The target is an alpha/beta hydrolase from an unclassified Exiguobacterium, possibly a single domain of the protein.

Target sequence: MKLLPPKPFYYEGGERAVLLLHSFTSNPNDMKKLSRYLQQNHYSCYAPTLSGHVLPAEELLNYGPADWSQDVLDGYQLLQDKGFEQIAVVGLSLGGVLAVNYSPLICFAN

Starting minibinder: GSPSSFSLRVSKEDLRLALRTYKEAKESVAVAFPKGGYPIALSPISSSSRTLIVAIKDGVATRRLRSLSEIEDEDDDVEFELRRQ

All structures and binding effects described here are computed predictions, and none has been measured.

## Candidate 1: R20F, A30L, V31I

Judged against the starting design, our first incumbent, the R20F, A30L, V31I variant has a looser predicted hold on the target. In the binder's helix, R20 lies against target Y37 and N41 and hydrogen-bonds to N41. Phenylalanine keeps those neighbors and adds target Y43, but cannot make the hydrogen bond.

In the binder's second strand, L30 reaches target V100, while I31 rests on target V90 as valine did. The lost hydrogen bond may outweigh the extra packing, but simultaneous mutations do not let us assign blame. None is kept.

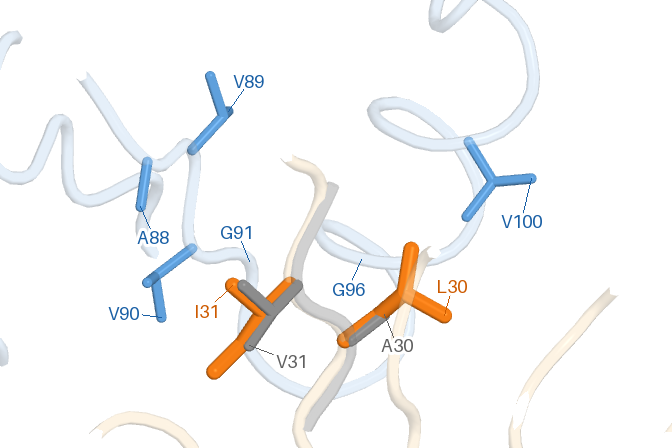
A30L and V31I near target V90, G91, G96 and V100, with old side chains in gray, new ones in orange and target residues in blue. Each close-up shows one of several predicted models, with close polar atoms joined by dashes; the text goes by what most predictions agree on, which may be fewer bonds.

## Candidate 2: E24M, S28T, I53T

Together, E24M, S28T and I53T improve predicted affinity for the target. In the helix, M24 retains glutamate's contacts with target L34 and Y37 and adds K33, while binder L17 gains target L38. In the following loop, T28 preserves the backbone hydrogen bond to target S93. Position 53, in the fourth strand, has no lasting contact before or after.

Methionine's flexible, nonpolar side chain looks suited to leucine and tyrosine neighbors, but a visible new contact does not prove which mutation helps. All three pass into the new incumbent.

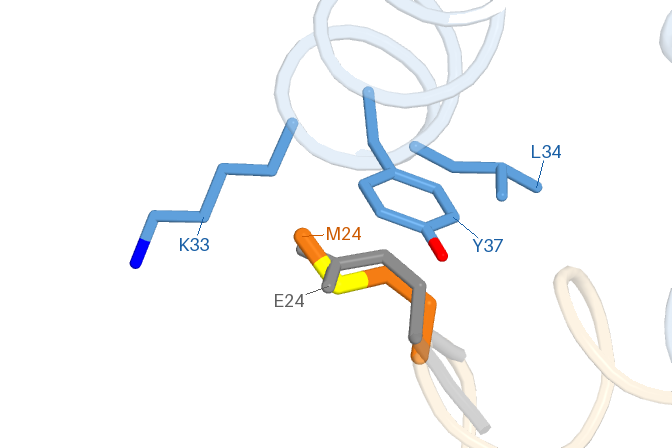
E24M beside target K33, L34 and Y37.

## Candidate 3: A30Q

A30Q, placed in the incumbent, shifts predicted binding favorably. Alanine at this strand position makes a backbone hydrogen bond to target G91 and touches G96. Glutamine keeps the backbone bond, extends to target V97, V100 and F108, and hydrogen-bonds to N101. The binder also settles differently, bringing its A32 against target I106 and its P34 against target L105.

A reasonable inference is that the longer side chain fills space that alanine leaves empty, since glutamine offers a carbon stem for packing as well as a polar tip. A30Q is carried forward.

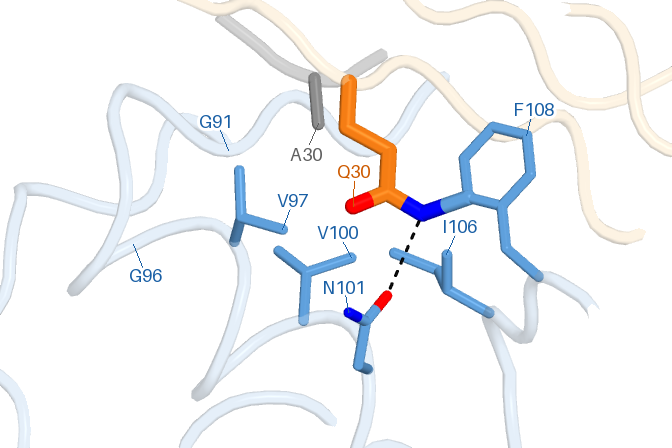
A30Q among target G91, V97, V100, N101 and F108.

## Candidate 4: T21V

With T21V, the binder's predicted affinity falls. T21, in the helix, touches target L34, and valine adds target L38 and V90. The swap replaces a hydroxyl with a methyl group at nearly constant size, which looks sensible among such nonpolar neighbors. The contacts therefore do not explain the loss, although threonine may support a local geometry that valine does not. The incumbent keeps T21.

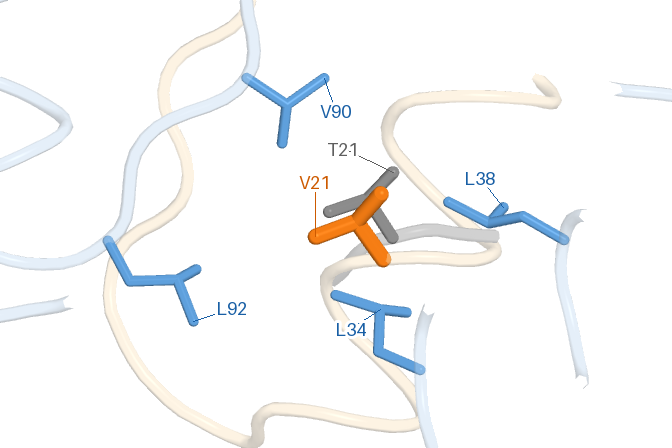
T21V near target L34, L38, V90 and L92.

## Candidate 5: L15K

Compared with the incumbent, the L15K variant's modelled hold is far looser. L15 belongs to the helix and has no consistent contact with the target, yet with lysine there the binder cannot be placed reliably. Leucine may help the helix sit against the rest of the binder, a job poorly suited to a charged side chain. A residue can matter without touching the target, and L15 stays.

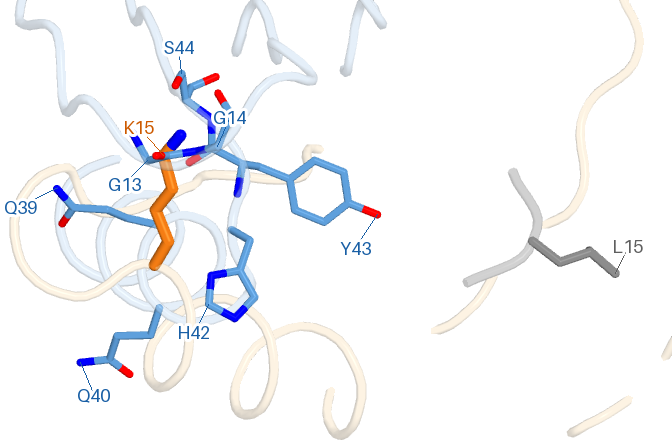
L15K, overlaid on the earlier design's pose, with target Q39, Q40, H42 and Y43.

## Candidate 6: T62V

T62V weakens predicted affinity for the target. Neither residue at this position in the fifth strand makes a stable target contact. The differences appear elsewhere: binder Q30 gains target G96, and binder A32 loses target I106. An indirect effect through the binder's sheet is possible, but the contacts give no clear cause. The mutation is dropped.

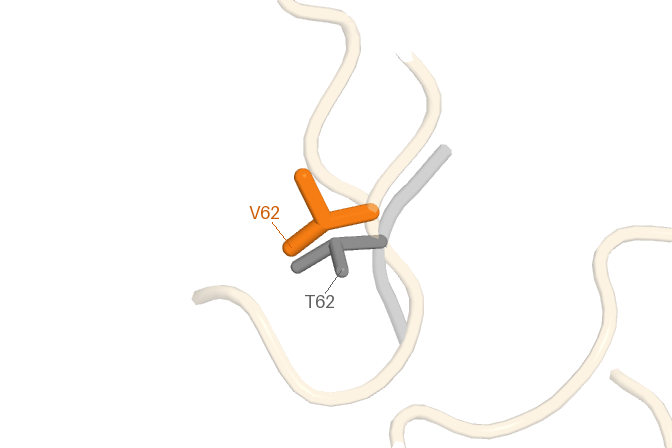
T62V, with no target residue near enough to be drawn.

## Candidate 7: A41P

Introducing A41P shifts computed binding very unfavorably. A41, in the third strand, lies against target F108, and the proline variant yields no dependable arrangement of the complex. Proline lacks a backbone amide hydrogen and restricts backbone rotation, so it probably distorts the strand that presents this part of the binder. The incumbent is unchanged.

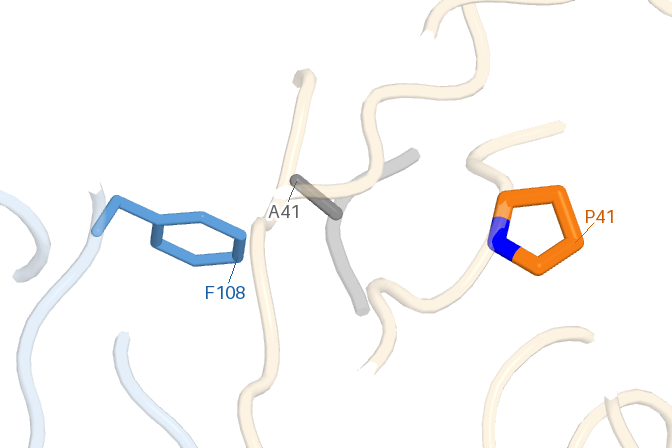
A41P, overlaid on the earlier design's pose, beside target F108.

## Candidate 8: L17F, E27A, Q30N

With L17F, E27A and Q30N, predicted affinity falls sharply. In the incumbent, helix residue L17 fits among target V18, L38 and Y43, loop residue E27 hydrogen-bonds to target S93, and Q30 reaches the patch around target V100.

The variant's placement is too uncertain for its contacts to be read. Phenylalanine might crowd the leucine site, alanine removes a polar side chain, and asparagine is a carbon shorter than glutamine. Any of these could contribute, and none is retained.

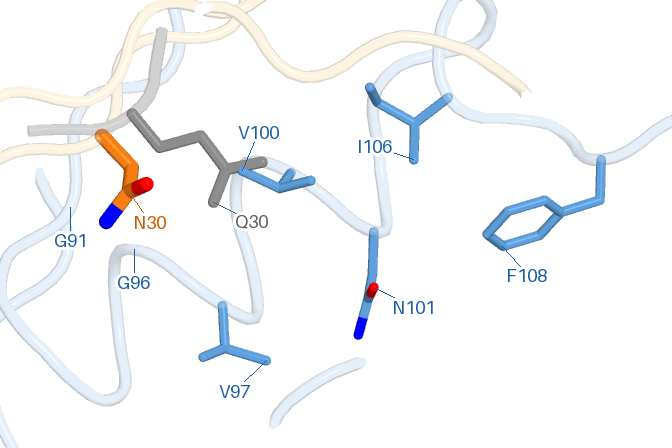
Q30N with target G91, V97, V100, N101 and F108.

## Candidate 9: P39A

Judged against the incumbent, the P39A variant's predicted hold is firmer. Both proline and alanine at this third-strand position touch target F108. Elsewhere, binder K57 gains a backbone hydrogen bond to target C107, while binder A32 loses target I106.

Because position 39 keeps the same partner, the benefit plausibly comes from the backbone: removing proline restores an amide hydrogen and may let the strand adopt a more regular shape. P39A joins the incumbent.

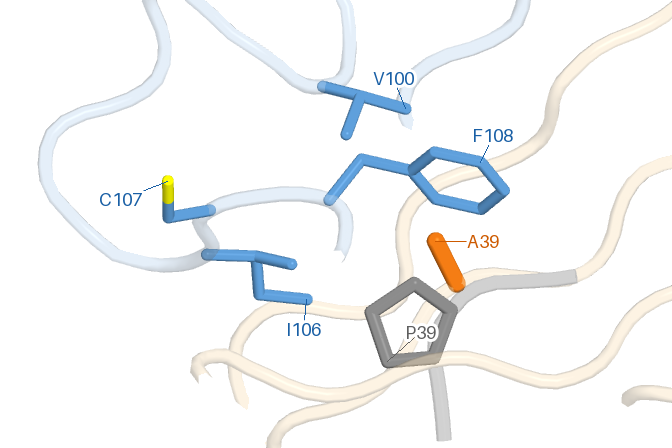
P39A near target V100, I106, C107 and F108.

## Candidate 10: A39M

A39M leaves predicted affinity about as it is. Methionine contacts target V100 in place of F108. The salt bridge from binder D14 to target R16 disappears, as does the backbone bond from binder K57 to target C107. New packing may offset these losses, or the individual bonds may matter less than they appear to. With no net advantage from the larger side chain, A39 remains.

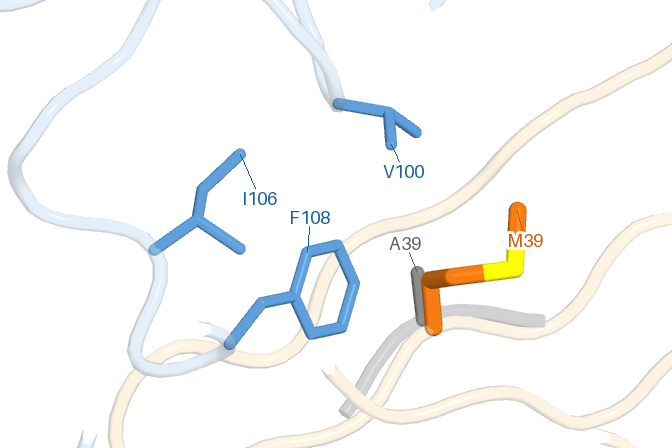
A39M beside target V100, I106 and F108.

## Candidate 11: L17H, Q30N, K57R

L17H, Q30N and K57R, placed in the incumbent, shift modelled binding unfavorably. H17 keeps target V18 and Y43 but loses L38. N30 has the same partners as Q30 now has, target G91, G96 and V100. In a binder loop, R57 only grazes target I106 and C107, without lysine's backbone bond.

Putting polar histidine in a nonpolar site is a plausible cost, though this combination cannot isolate it. All three mutations are discarded.

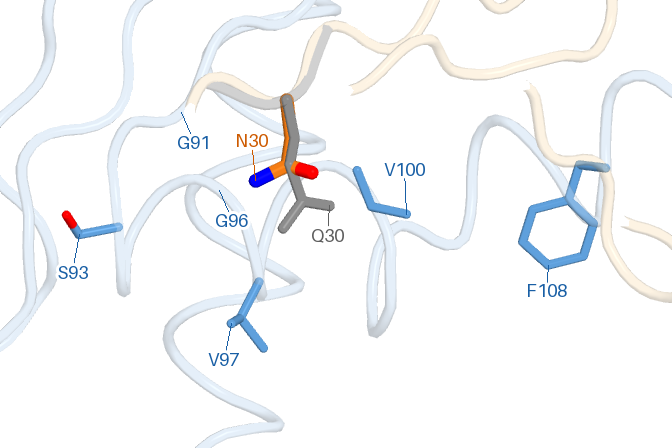
Q30N near target G91, G96, V97 and V100.

## Candidate 12: R20K, V31W, G59L

With R20K, V31W and G59L, computed affinity drops steeply. K20 still touches target Y37 but no longer meets N41. W31 spreads beyond target V90 to V18, L38 and A88, while L59, in the fifth strand, loses glycine's faint contact with target A109.

Meanwhile, binder L17 loses target V18 and L38, and binder D14 loses its salt bridge. This suggests that bulky tryptophan displaces the helix from its own site, although the other mutations may share responsibility. The incumbent stands.

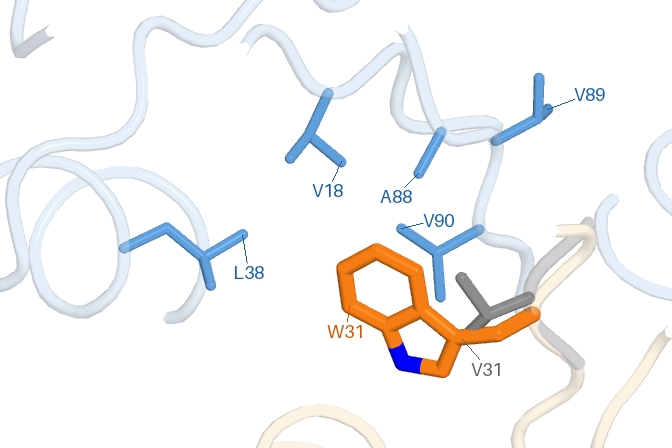
V31W among target V18, L38, A88 and V90.

## Candidate 13: P34D

Beside the incumbent, the P34D variant's expected hold is neither clearly firmer nor looser. P34, in the loop after the second strand, rests on target Y76 and L105. Aspartate gives up L105 but hydrogen-bonds to target Y76 and the backbone of I87, and touches Q86. Binder K57 loses its bond to target C107.

New hydrogen bonds must repay the cost of stripping water from a charged group, which may explain why they bring no gain here. P34 is kept.

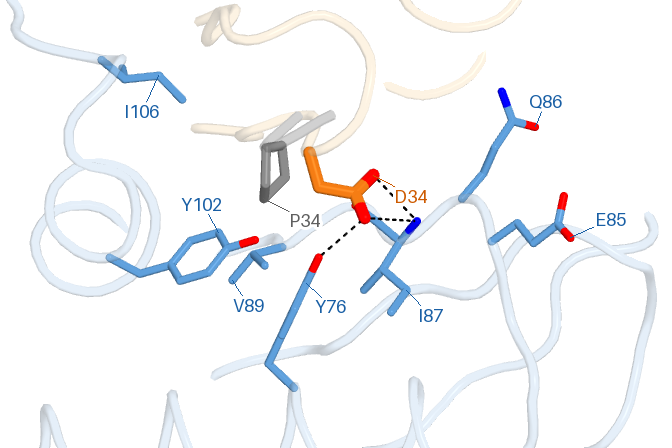
P34D with target Y76, Q86 and I87.

## Candidate 14: R20L, A39Q, I56L

The combination of R20L, A39Q and I56L leaves predicted affinity essentially unchanged. L20 lies against target Y37 and N41 without arginine's hydrogen bond, and Q39 maintains contact with target F108. In the fourth strand, L56 loses isoleucine's backbone bond to target A109.

Binder E27 and K57 also lose hydrogen bonds, while Q30 regains its bond to target N101. Unless the changes compensate for one another, R20's hydrogen bond appears dispensable. The set is not adopted.

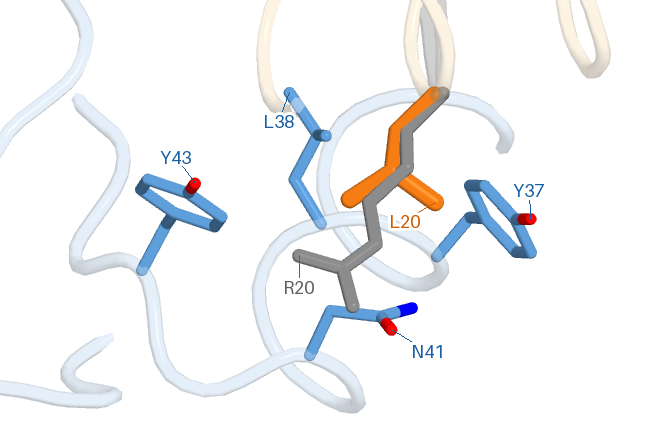
R20L beside target Y37, L38, N41 and Y43.

## Candidate 15: T28V

T28V, placed in the incumbent, leaves computed binding about where it was. By this stage, loop residue T28 only brushes target G91, L92 and S93. Valine makes a backbone hydrogen bond to S93, while binder K57 loses its own to target C107. A backbone bond needs no side-chain hydroxyl, which may explain the tolerance. The incumbent retains T28.

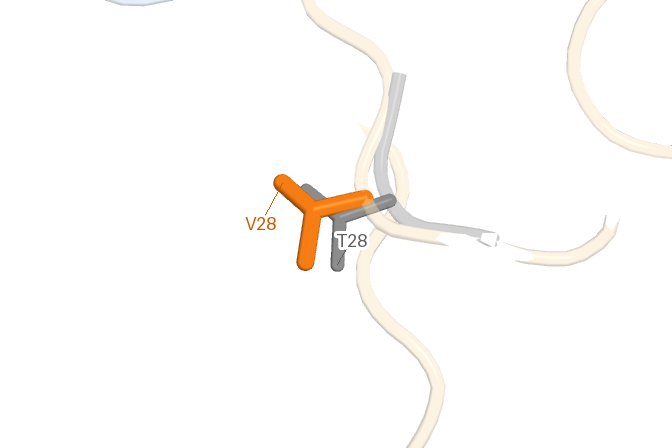
T28V, with no target residue close enough to appear.

## Candidate 16: Q30L

With Q30L, predicted affinity stays roughly level. Leucine preserves the backbone bond to target G91 and the packing against V100, exchanging target G96 for V97. Binder P34 also picks up target I106.

Since leucine has no polar tip, the result supports the idea that reach and packing matter most at position 30. It also makes A30L a less likely culprit in candidate 1, though the surrounding sequence differs. Q30 stays.

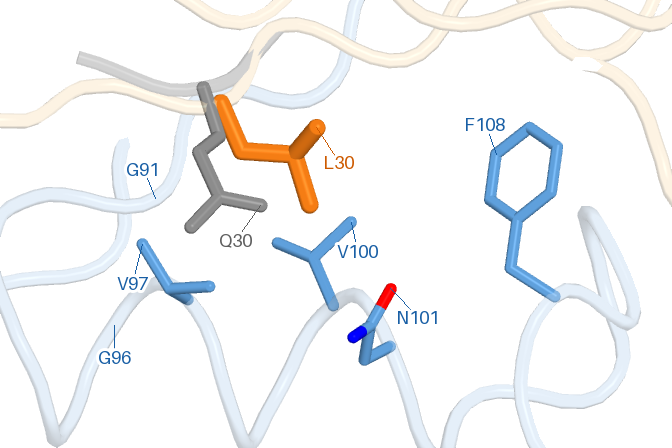
Q30L among target G91, G96, V97 and V100.

## Candidate 17: D14K

Relative to the incumbent, the D14K variant's predicted hold is far looser. D14, early in the helix, forms a salt bridge with target R16. Lysine reverses the charge, and the binder no longer has a well-defined position on the target. Repulsion from arginine is a natural suspect, but this mutation cannot separate the arrival of a positive charge from the loss of aspartate. It is rejected.

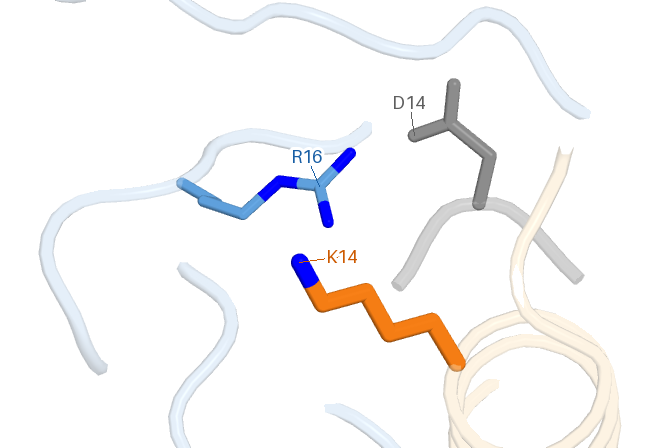
D14K next to target R16.

## Candidate 18: D14Y

D14Y greatly weakens predicted affinity. Tyrosine cannot form the salt bridge to target R16, and again no trustworthy complex emerges. Because tyrosine is neutral, repulsion alone cannot explain both results. The site seems to favor aspartate itself, perhaps for its small size or its effect on the helix as well as its charge, since candidate 10 keeps D14 and tolerates losing the bridge. D14 remains.

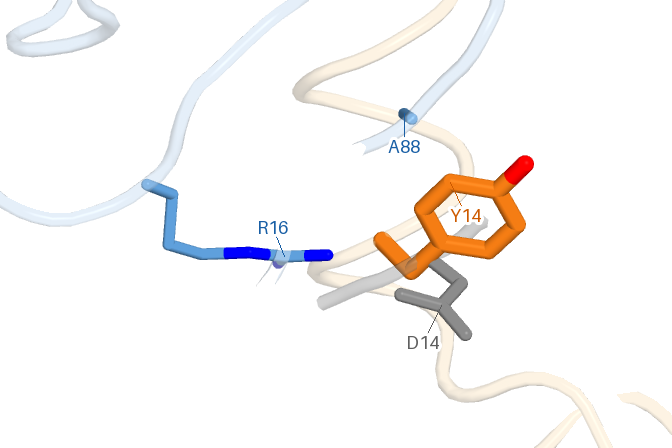
D14Y near target R16 and A88.

## Candidate 19: M24E

M24E, which restores the starting residue, leaves modelled binding about where it was. Glutamate still lies against target L34 and Y37 but loses K33, and binder L17 loses target L38. These are the very contacts gained in candidate 2, so that improvement cannot safely be credited to methionine alone. The carbon stem of either side chain may supply enough packing. The incumbent keeps M24.

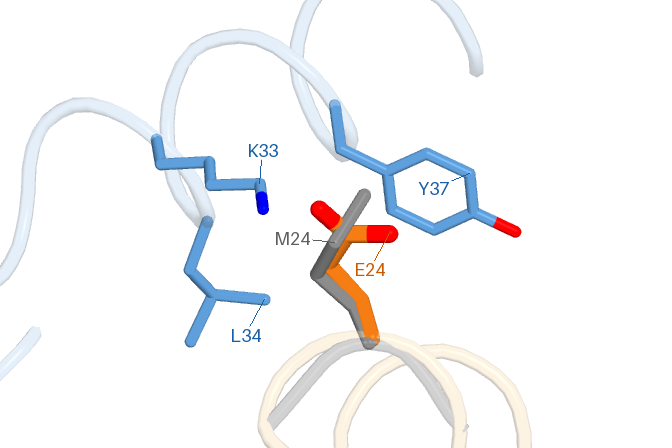
M24E beside target K33, L34 and Y37.

## The resulting design

The best design overall is candidate 9, which carries E24M, S28T, A30Q, P39A and I53T. Its predicted binding is far better than the starting design's, and its interface is modelled with confidence.

Final sequence: GSPSSFSLRVSKEDLRLALRTYKMAKETVQVAFPKGGYAIALSPISSSSRTLTVAIKDGVATRRLRSLSEIEDEDDDVEFELRRQ

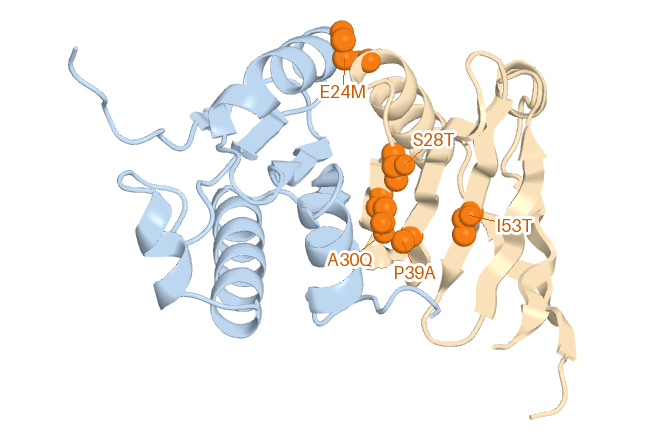
The whole final complex, with the target in pale blue, the binder in pale orange and side chains that differ from the start as orange spheres.

## What this target wants from a binder

The predictions favor a binder that combines backbone pairing with a closely fitted helix. Binder Q30 and A32 pair with target G91 and V89, with V31 resting on target V90. Position 30 does best with a side chain long enough to reach target V100, and glutamine and leucine serve about equally. Binder A39 and A55 meet target F108, with methionine also tolerated at 39. Binder I56 and K57 add backbone bonds to target A109 and C107, though these can disappear without a clear predicted cost.

Along the helix, the predictions favor aspartate at 14 opposite target R16, and threonine over valine at 21 against target L34. Leucine at 17 suits target V18, L38 and Y43, although its replacements appear only in combinations. Binder positions 20 and 24 seem to need mainly a side chain that can lie along target Y37, and loop positions 28 and 34 accept valine and aspartate, respectively.

The predictions argue against proline at binder positions 39 and 41, lysine or tyrosine at 14 and, less certainly, a bulky aromatic residue at 17 or 31. They also favor keeping L15 and T62, which may support the interface from outside it. Extra contacts alone are a poor guide, and the favored designs appear to be those that fill available space while leaving the binder's helix and strands undisturbed.